# Substitutions in a minibinder against a HIRAN domain-containing protein

Target, a HIRAN domain-containing protein from Mobiluncus: MGFKEFAEKAAKTSLDLSIKAGKAGFQAVKDHRARTQGYNIEVETDGFNIAGATFHQSALRKFAKWWGVTRDGSHVSVQVALQPDKGNKADKDAIAVISPKTSELLGYVPRDVTPKIWAIAPKTGRGKTWQIVAPAEMFWWENKQIYLIRIYA

Starting binder: MKVENLFQFDDLSPDERDNALAIIAIAAARAMKEQHPGKPNEEILKMLKDMVTDDYKNNPSNYKIKSDRAALKIFAELFELFIFVLELLEQQ

This is the structural model for those sequences.
């Protein structure tokens, strides 16, 4: 049984038996999404790997555990957040890649990509403060023995 | 929302899509926990993600999603909801 058939069968049963109980869970999910959404802007890139992943493996291991990414090499759909790296004196345009849940630093947007993201970043808000939630894939890179993330904003 | 429309993502308005994702995540996570009592949430999450990925690979037309790039975004959102819902169910 494929996932679509499984989920449809489960939804049919839940809707019939627990509409009232399902309303509380449904509302909790809706509230959760409202609280966790950043600016949702499509950045047209061909995808790019995060920079500096080798220096952030402790955070990446926690992120992998949270998202259920194993070391089997499969690419797993995840979400990351992009935001200005405030206080980076070496690069005023640096864009941090962080965990949306914990704000832990996972790496950086590569320097050849940052101008494209700044061009479409929201201009509103308090100064240059913004956050973009972006789809990504995470995987274990066997040859380097590290976790890596490829962002498809 | 009708069950038959839950996976017609390209036909859904933004609000309908949010509703569909919520319904799918709640129903699938609850059913999986009921079918596998005692199984850790980490294992249930892997089963749910593998089922989605395999079903999309084998039956992409069932999902009415315009591209693999769009599917990647939808599945990232769905998987995040699996995590949230599994935690929610554990607290009950």
């Amino acid at each position: 049984m494929g996932f679509k058939e499984f989920a449809e069968k489960a939804a049919k049963t839940s809707l019939d038996l627990s509409i009232k109980a399902g309303k509380a869970g449904f509302q909790a999910v809706k509230d959760h999404r409202a609280r966790t959404q950043g600016y949702n802007i499509e950045v047209e890139t061909d995808g790019f790997n995060i920079a500096g992943a080798t220096f952030h493996q402790s955070a990446l291991r926690k992120f992998a555990k949270w998202w259920g990414v194993t070391r089997d090499g499969s690419h797993v759909s995840v979400q990351v957040a992009l935001q200005p790296d405030k206080g980076n004196k070496a690069d005023k345009d640096a864009i941090a890649v962080i965990s949306p849940k914990t704000s832990e630093l996972l790496g950086y947007v590569p320097r050849d990509v940052t101008p494209k993201i700044w061009a479409i970043a929201p201009k509103t808000g308090r100064g240059k403060t913004w956050q973009i939630v972006a789809p990504a894939e995470m995987f274990w890179w066997e040859n380097k023995q590290i976790y890596l993330i490829r962002i498809y904003a | 929302m009708k069950v038959e429309n839950l996976f017609q993502f390209d036909d859904l308005s933004p609000d309908e899509r949010d509703n569909a994702l919520a319904i799918i995540a709640i129903a699938a996570a609850r059913a999986m926990k009921e079918q596998h009592p005692g199984k850790p949430n980490e294992e249930i999450l892997k089963m749910l993600k593998d089922m989605v990925t395999d079903d999309y690979k084998n039956n992409p037309s069932n999902y009415k999603i315009k591209s693999d790039r769009a599917a990647l975004k939808i599945f990232a959102e769905l998987f995040e909801l699996f995590i949230f819902v599994l935690e929610l169910l554990e607290q009950q």

All structures and outcomes here come from computer prediction, not from measurement.

1. What do the binder substitutions Ala27Gly and Leu45His do? Prediction: The model expects them to impair binding, so the parent sequence stays. In the binder's first helix, Ala27 rests against target Ala10 and Ala11, which glycine only grazes. His45 keeps leucine's contact with target Trp67. Lost packing and a more flexible helix may be responsible, though the histidine could contribute.

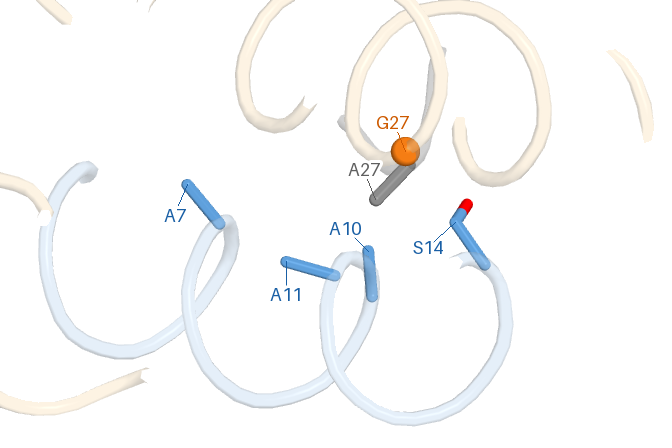
Ala27Gly near target Ala10, Ala11 and Ser14, with the old side chain gray, the new residue orange and target residues blue. These views use one predicted model apiece and draw its polar contacts as dashes; the text counts only contacts that most of the models share.

2. How do Met51Phe and Ala76Ser fare? Prediction: The pair is predicted to improve binding and enters the parent sequence. In the second helix, Phe51 keeps methionine's contacts with target Phe3 and Phe6 and adds Met1 and Gly2. In the third, Ser76 reaches target Ser77 and Pro135 as well as Val78. An aromatic ring plausibly suits the target's phenylalanines, but either substitution could supply the gain.

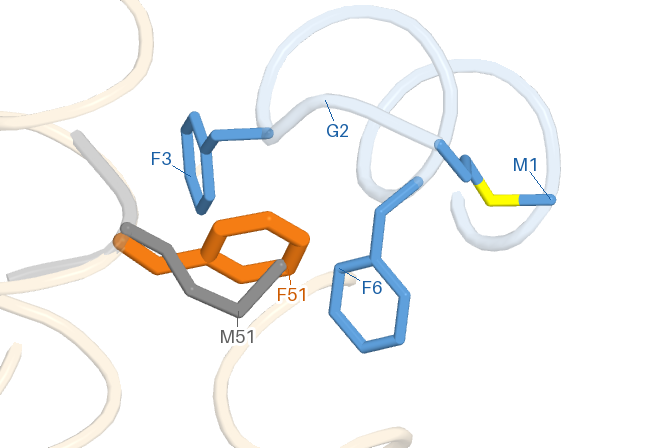
Met51Phe beside target Met1, Gly2, Phe3 and Phe6.

3. What follows from Ile26Phe, Leu72Met and Glu87Arg? Prediction: By the model, this variant is far less likely to bind, and it is dropped. Binder residue 26 leaves target Phe26 and Val29 for Leu17, Ser18 and Ala21, suggesting that the ring displaces the helices. Met72 loses target Pro135 and Ala136, while Arg87 trades a salt bridge to target Lys101 for contact with Trp66.

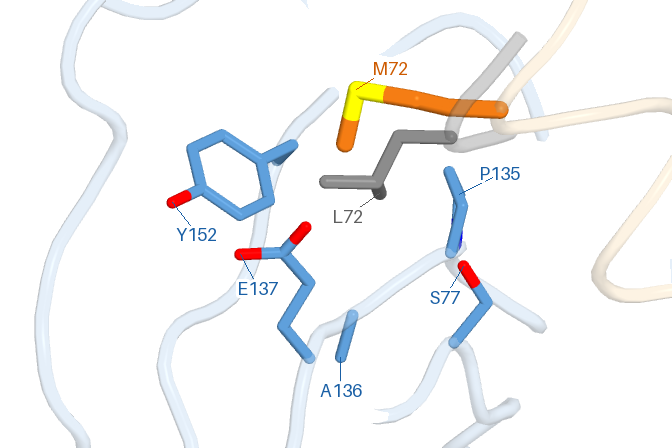
Leu72Met with target Pro135, Ala136, Glu137 and Tyr152.

4. What is the effect of Leu78Ser with Glu80Leu? Prediction: They are expected to impair binding severely, and neither is kept. Leu80 still meets target Trp67 but cannot make glutamate's hydrogen bond to target His32. Leu78 only brushes target Phe3, so any cost of serine may lie in the binder's own fold.

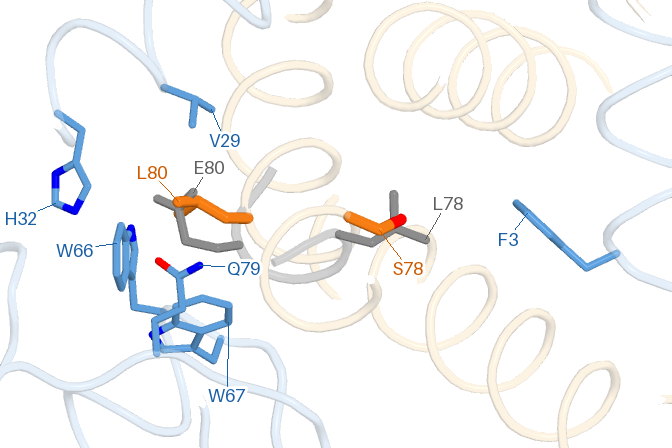
Glu80Leu and Leu78Ser with target Phe3, His32, Trp66 and Trp67.

5. How does the design respond to Asn19Asp and Leu72Ile? Prediction: It is more likely to bind, by the model, and becomes the parent sequence. Asp19 stays against target Phe26 and turns a hydrogen bond with target Lys30 into a salt bridge. Ile72 retains target Glu137 and Tyr152 but gives up Pro135 and Ala136. The charge pairing may help, although it is not tested alone.

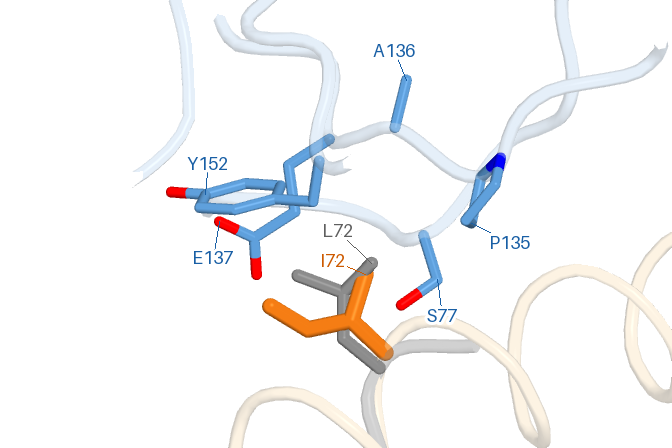
Leu72Ile with target Pro135, Ala136, Glu137 and Tyr152.

6. What happens with Phe7Pro, Asp19Leu and Asp55Pro? Prediction: Modelled binding is greatly impaired, and the parent sequence stands. The variant cannot be placed reliably, so only the old contacts offer clues. Binder Phe7 lies against target Phe3, Lys4, Ala7 and Glu8, Asp19 pairs with target Lys30, and Asp55 hydrogen-bonds to the backbone of target Phe3 and Lys4. The replacements lack that ring and those charges, and Pro55 may distort the second helix.

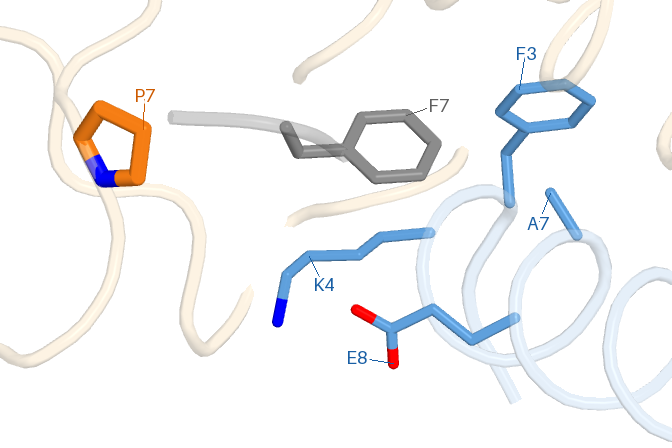
Phe7Pro, laid onto the earlier design's pose, near target Phe3, Lys4, Ala7 and Glu8.

7. What do Arg30Glu, Pro40Ser and Lys49Gln bring? Prediction: They are predicted to improve binding and are carried forward. Gln49 keeps the hydrogen bond to the target Trp67 backbone but loses Gly68 and Val76. Binder residue 30 remains peripheral, and loop residue 40 has no consistent contact. The benefit may be indirect, since binder Lys46 gains a hydrogen bond to target Ser74, and binder Arg69 one to the target Tyr152 backbone.

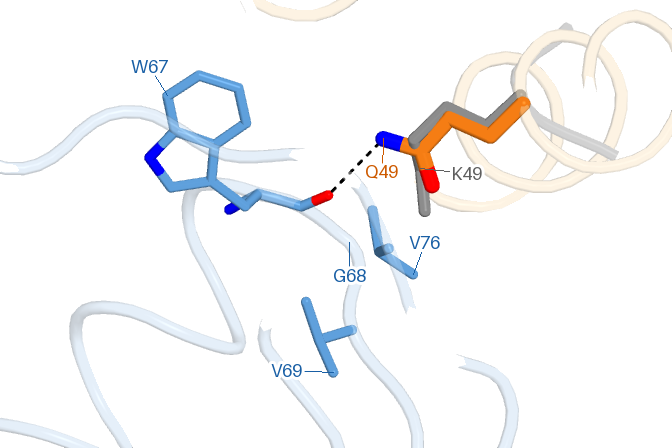
Lys49Gln beside target Trp67, Gly68 and Val76.

8. How do Ala22Tyr and Phe51Val compare with the parent sequence? Prediction: The model finds binding less likely, and both are discarded. Tyr22 holds target Val29 but loses Phe26, perhaps because it is too bulky. Val51 retains only target Phe3, apparently lacking the reach to cover Met1, Gly2 and Phe6.

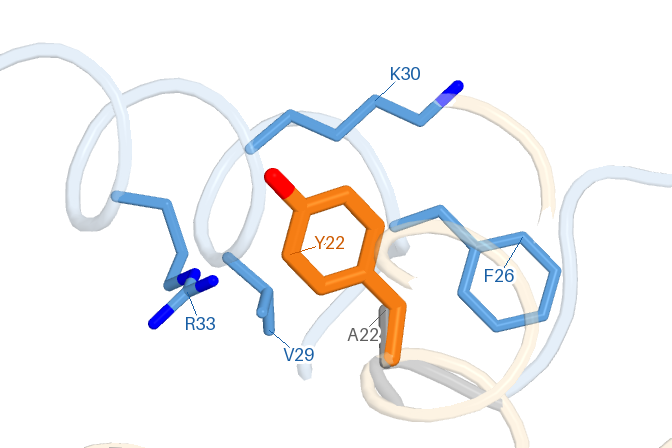
Ala22Tyr near target Phe26, Val29, Lys30 and Arg33.

9. What comes of Ala28Lys and Ser76Arg? Prediction: They are expected to impair binding sharply and are not retained. No dependable bound structure emerges. In the parent sequence, Ala28 sits against target Phe3 and Phe6, and Ser76 against target Ser77, Val78 and Pro135. A long, charged side chain probably fits poorly at one or both of these largely nonpolar sites.

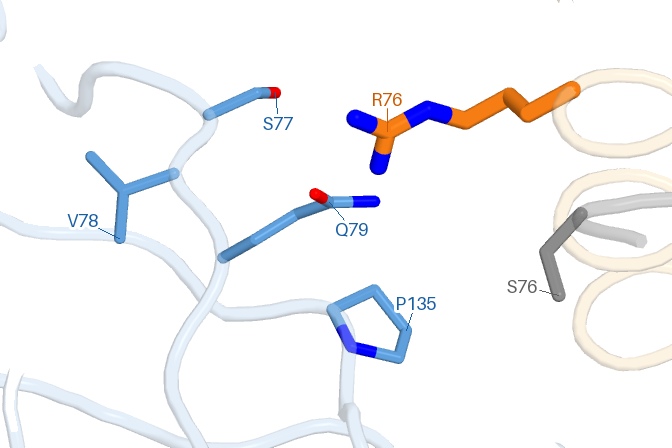
Ser76Arg with target Ser77, Val78, Gln79 and Pro135.

10. What about Leu48Trp, Phe79Leu and Phe84Leu? Prediction: Binding becomes much less likely in the model, so the parent sequence is unchanged. Leu79 keeps target Trp67 but loses Val76 and Ser77, and Leu84 keeps target His32 but loses Ala28 and Val29. Trp48 meets target Phe3 more fully than leucine does, yet it may crowd its neighbors or fail to offset the missing rings.

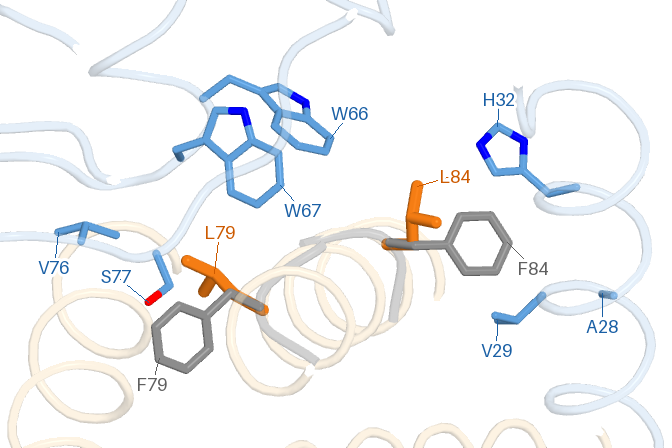
Phe84Leu and Phe79Leu with target Ala28, Val29, His32, Trp67, Val76 and Ser77.

11. How do Ile23Thr and Asn62Asp perform? Prediction: Computed binding is about the same, and neither is adopted. Thr23 only skims target Phe26, where isoleucine is in full contact. Loop residue 62 still touches target Lys4, with no salt bridge despite its new charge. Both positions seem to tolerate these substitutions, unless their effects cancel.

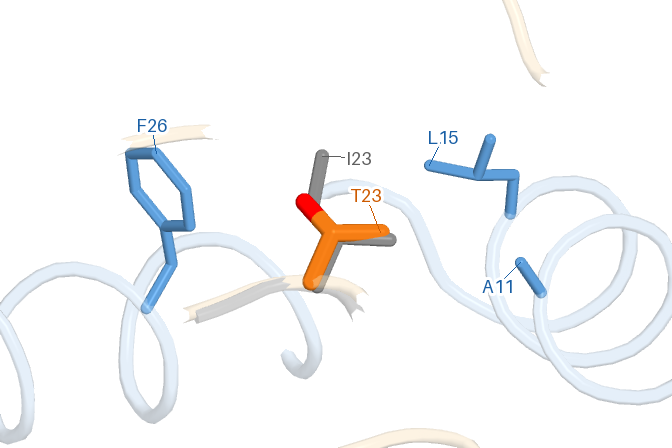
Ile23Thr near target Ala11, Leu15 and Phe26.

12. What results from Phe82His and Ile83Leu? Prediction: The pair is predicted to impair binding greatly and is set aside. Binder Phe82 contacts target Phe3, and Ile83 contacts target Trp66 and Trp67, but the variant's placement is too uncertain for comparison. A more polar ring or different branching may upset the fit against these aromatics.

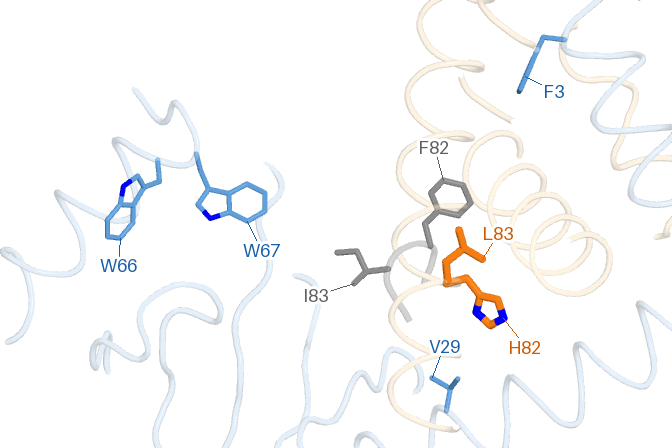
Phe82His and Ile83Leu with target Phe3, Val29, Trp66 and Trp67.

13. Where do Ile23Glu, Ile24Met and Gln49Met lead? Prediction: By the model, the variant is less likely to bind, and the parent sequence remains. Glu23 largely loses target Phe26, while residue 24 stays on target Phe3. Met49 touches target Gly68 and Val76 but forfeits the hydrogen bond to the Trp67 backbone. Since threonine at 23 also loosens contact in trial 11, the new charge or lost hydrogen bonding seems the likelier cause.

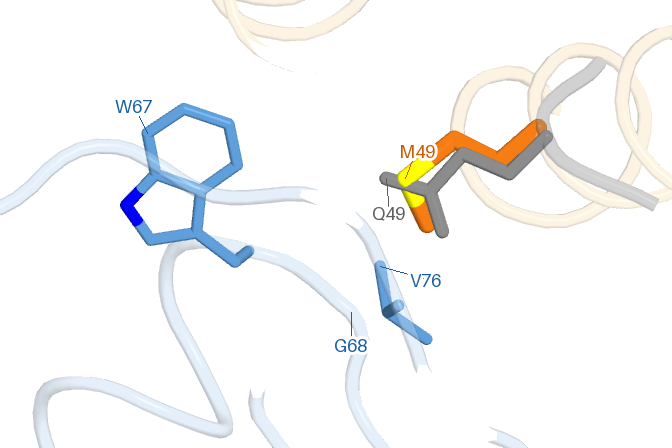
Gln49Met beside target Trp67, Gly68 and Val76.

14. What is the outcome of Met32Leu, Leu45Glu and Lys73Arg? Prediction: They strongly impair modelled binding and are dropped. Residue 32 keeps target Phe6, and Arg73 adds a salt bridge to target Glu42. Glu45, however, scarcely reaches target Trp67, on which leucine rests. Charge at this nonpolar contact is a plausible cause, though binder Arg69 also loses hydrogen bonds to the target backbone.

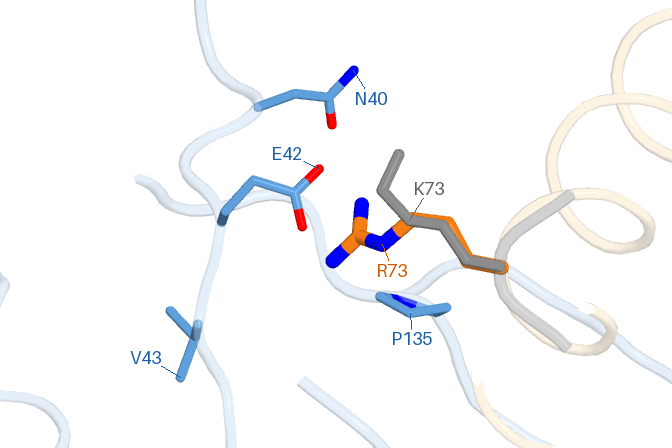
Lys73Arg near target Asn40, Glu42, Val43 and Pro135.

15. How do Asp19Ile and Arg69Val affect the design? Prediction: It is about as likely to bind, by the model, and the parent sequence is kept. Ile19 holds target Phe26 without the Lys30 salt bridge. Val69 touches target Tyr152 in place of arginine's hydrogen bonds to the backbone of Val43, Thr45, Tyr152 and Ala153. The contacts do not explain why these losses cost so little.

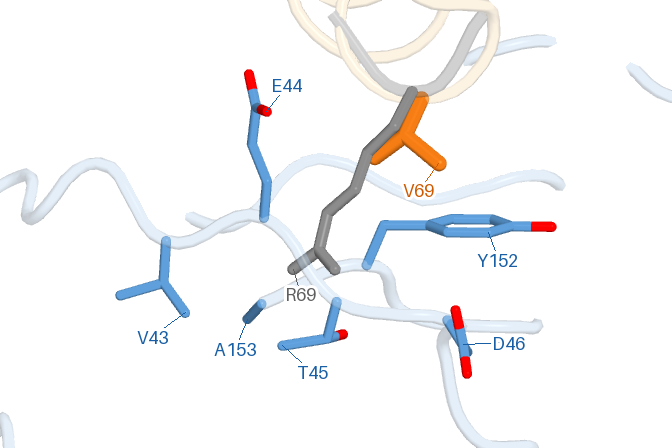
Arg69Val with target Val43, Thr45, Tyr152 and Ala153.

16. What do Phe7Gln, Asp18Trp and Glu77Trp do? Prediction: The model makes binding far less likely, and none is kept. Gln7 merely grazes target Lys4, giving up phenylalanine's broad contact. Both salt bridges to target Arg33 vanish: Trp18 rests against it, and Trp77 turns to target Asn40, Gln79 and Val133. Lost packing and lost charge pairing could each contribute.

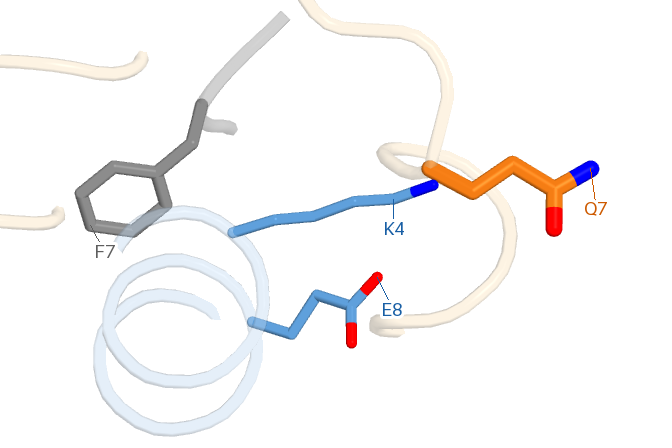
Phe7Gln near target Lys4 and Glu8, with the old binder laid onto the new pose.

The best design comes from trial 7 and carries Asn19Asp, Arg30Glu, Pro40Ser, Lys49Gln, Met51Phe, Leu72Ile and Ala76Ser. Its interface is confidently modelled, and it is predicted to bind far better than the starting binder.

Final binder: MKVENLFQFDDLSPDERDDALAIIAIAAAEAMKEQHPGKSNEEILKMLQDFVTDDYKNNPSNYKIKSDRAAIKIFSELFELFIFVLELLEQQ

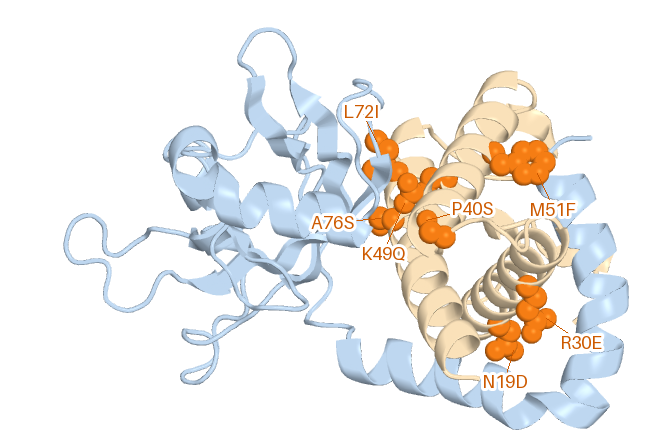
The final complex, with the target pale blue, the binder pale orange and side chains that differ from the start as orange spheres.

What the predictions favor must be inferred from grouped substitutions, but nonpolar packing appears to carry much of the interface. Around target Phe3 and Phe6, they favor phenylalanines at binder positions 7, 51 and 82 and a small residue at 28. Target Trp67 suits binder Leu45, Phe79 and Ile83, with a hydrogen-bond donor at 49. The target helix bearing Phe26 and Val29 suits binder Ala22, Ile26 and Phe84.

The predictions also favor binder Glu80 at target His32, acidic residues at binder 18 and 77 facing target Arg33, and a small side chain at binder 76. Binder positions 19, 23, 62 and 69 accept some change despite their contacts. The results argue against shrinking the aromatic rings, putting charge or bulk into snug nonpolar sites, and introducing glycine or proline into the helices.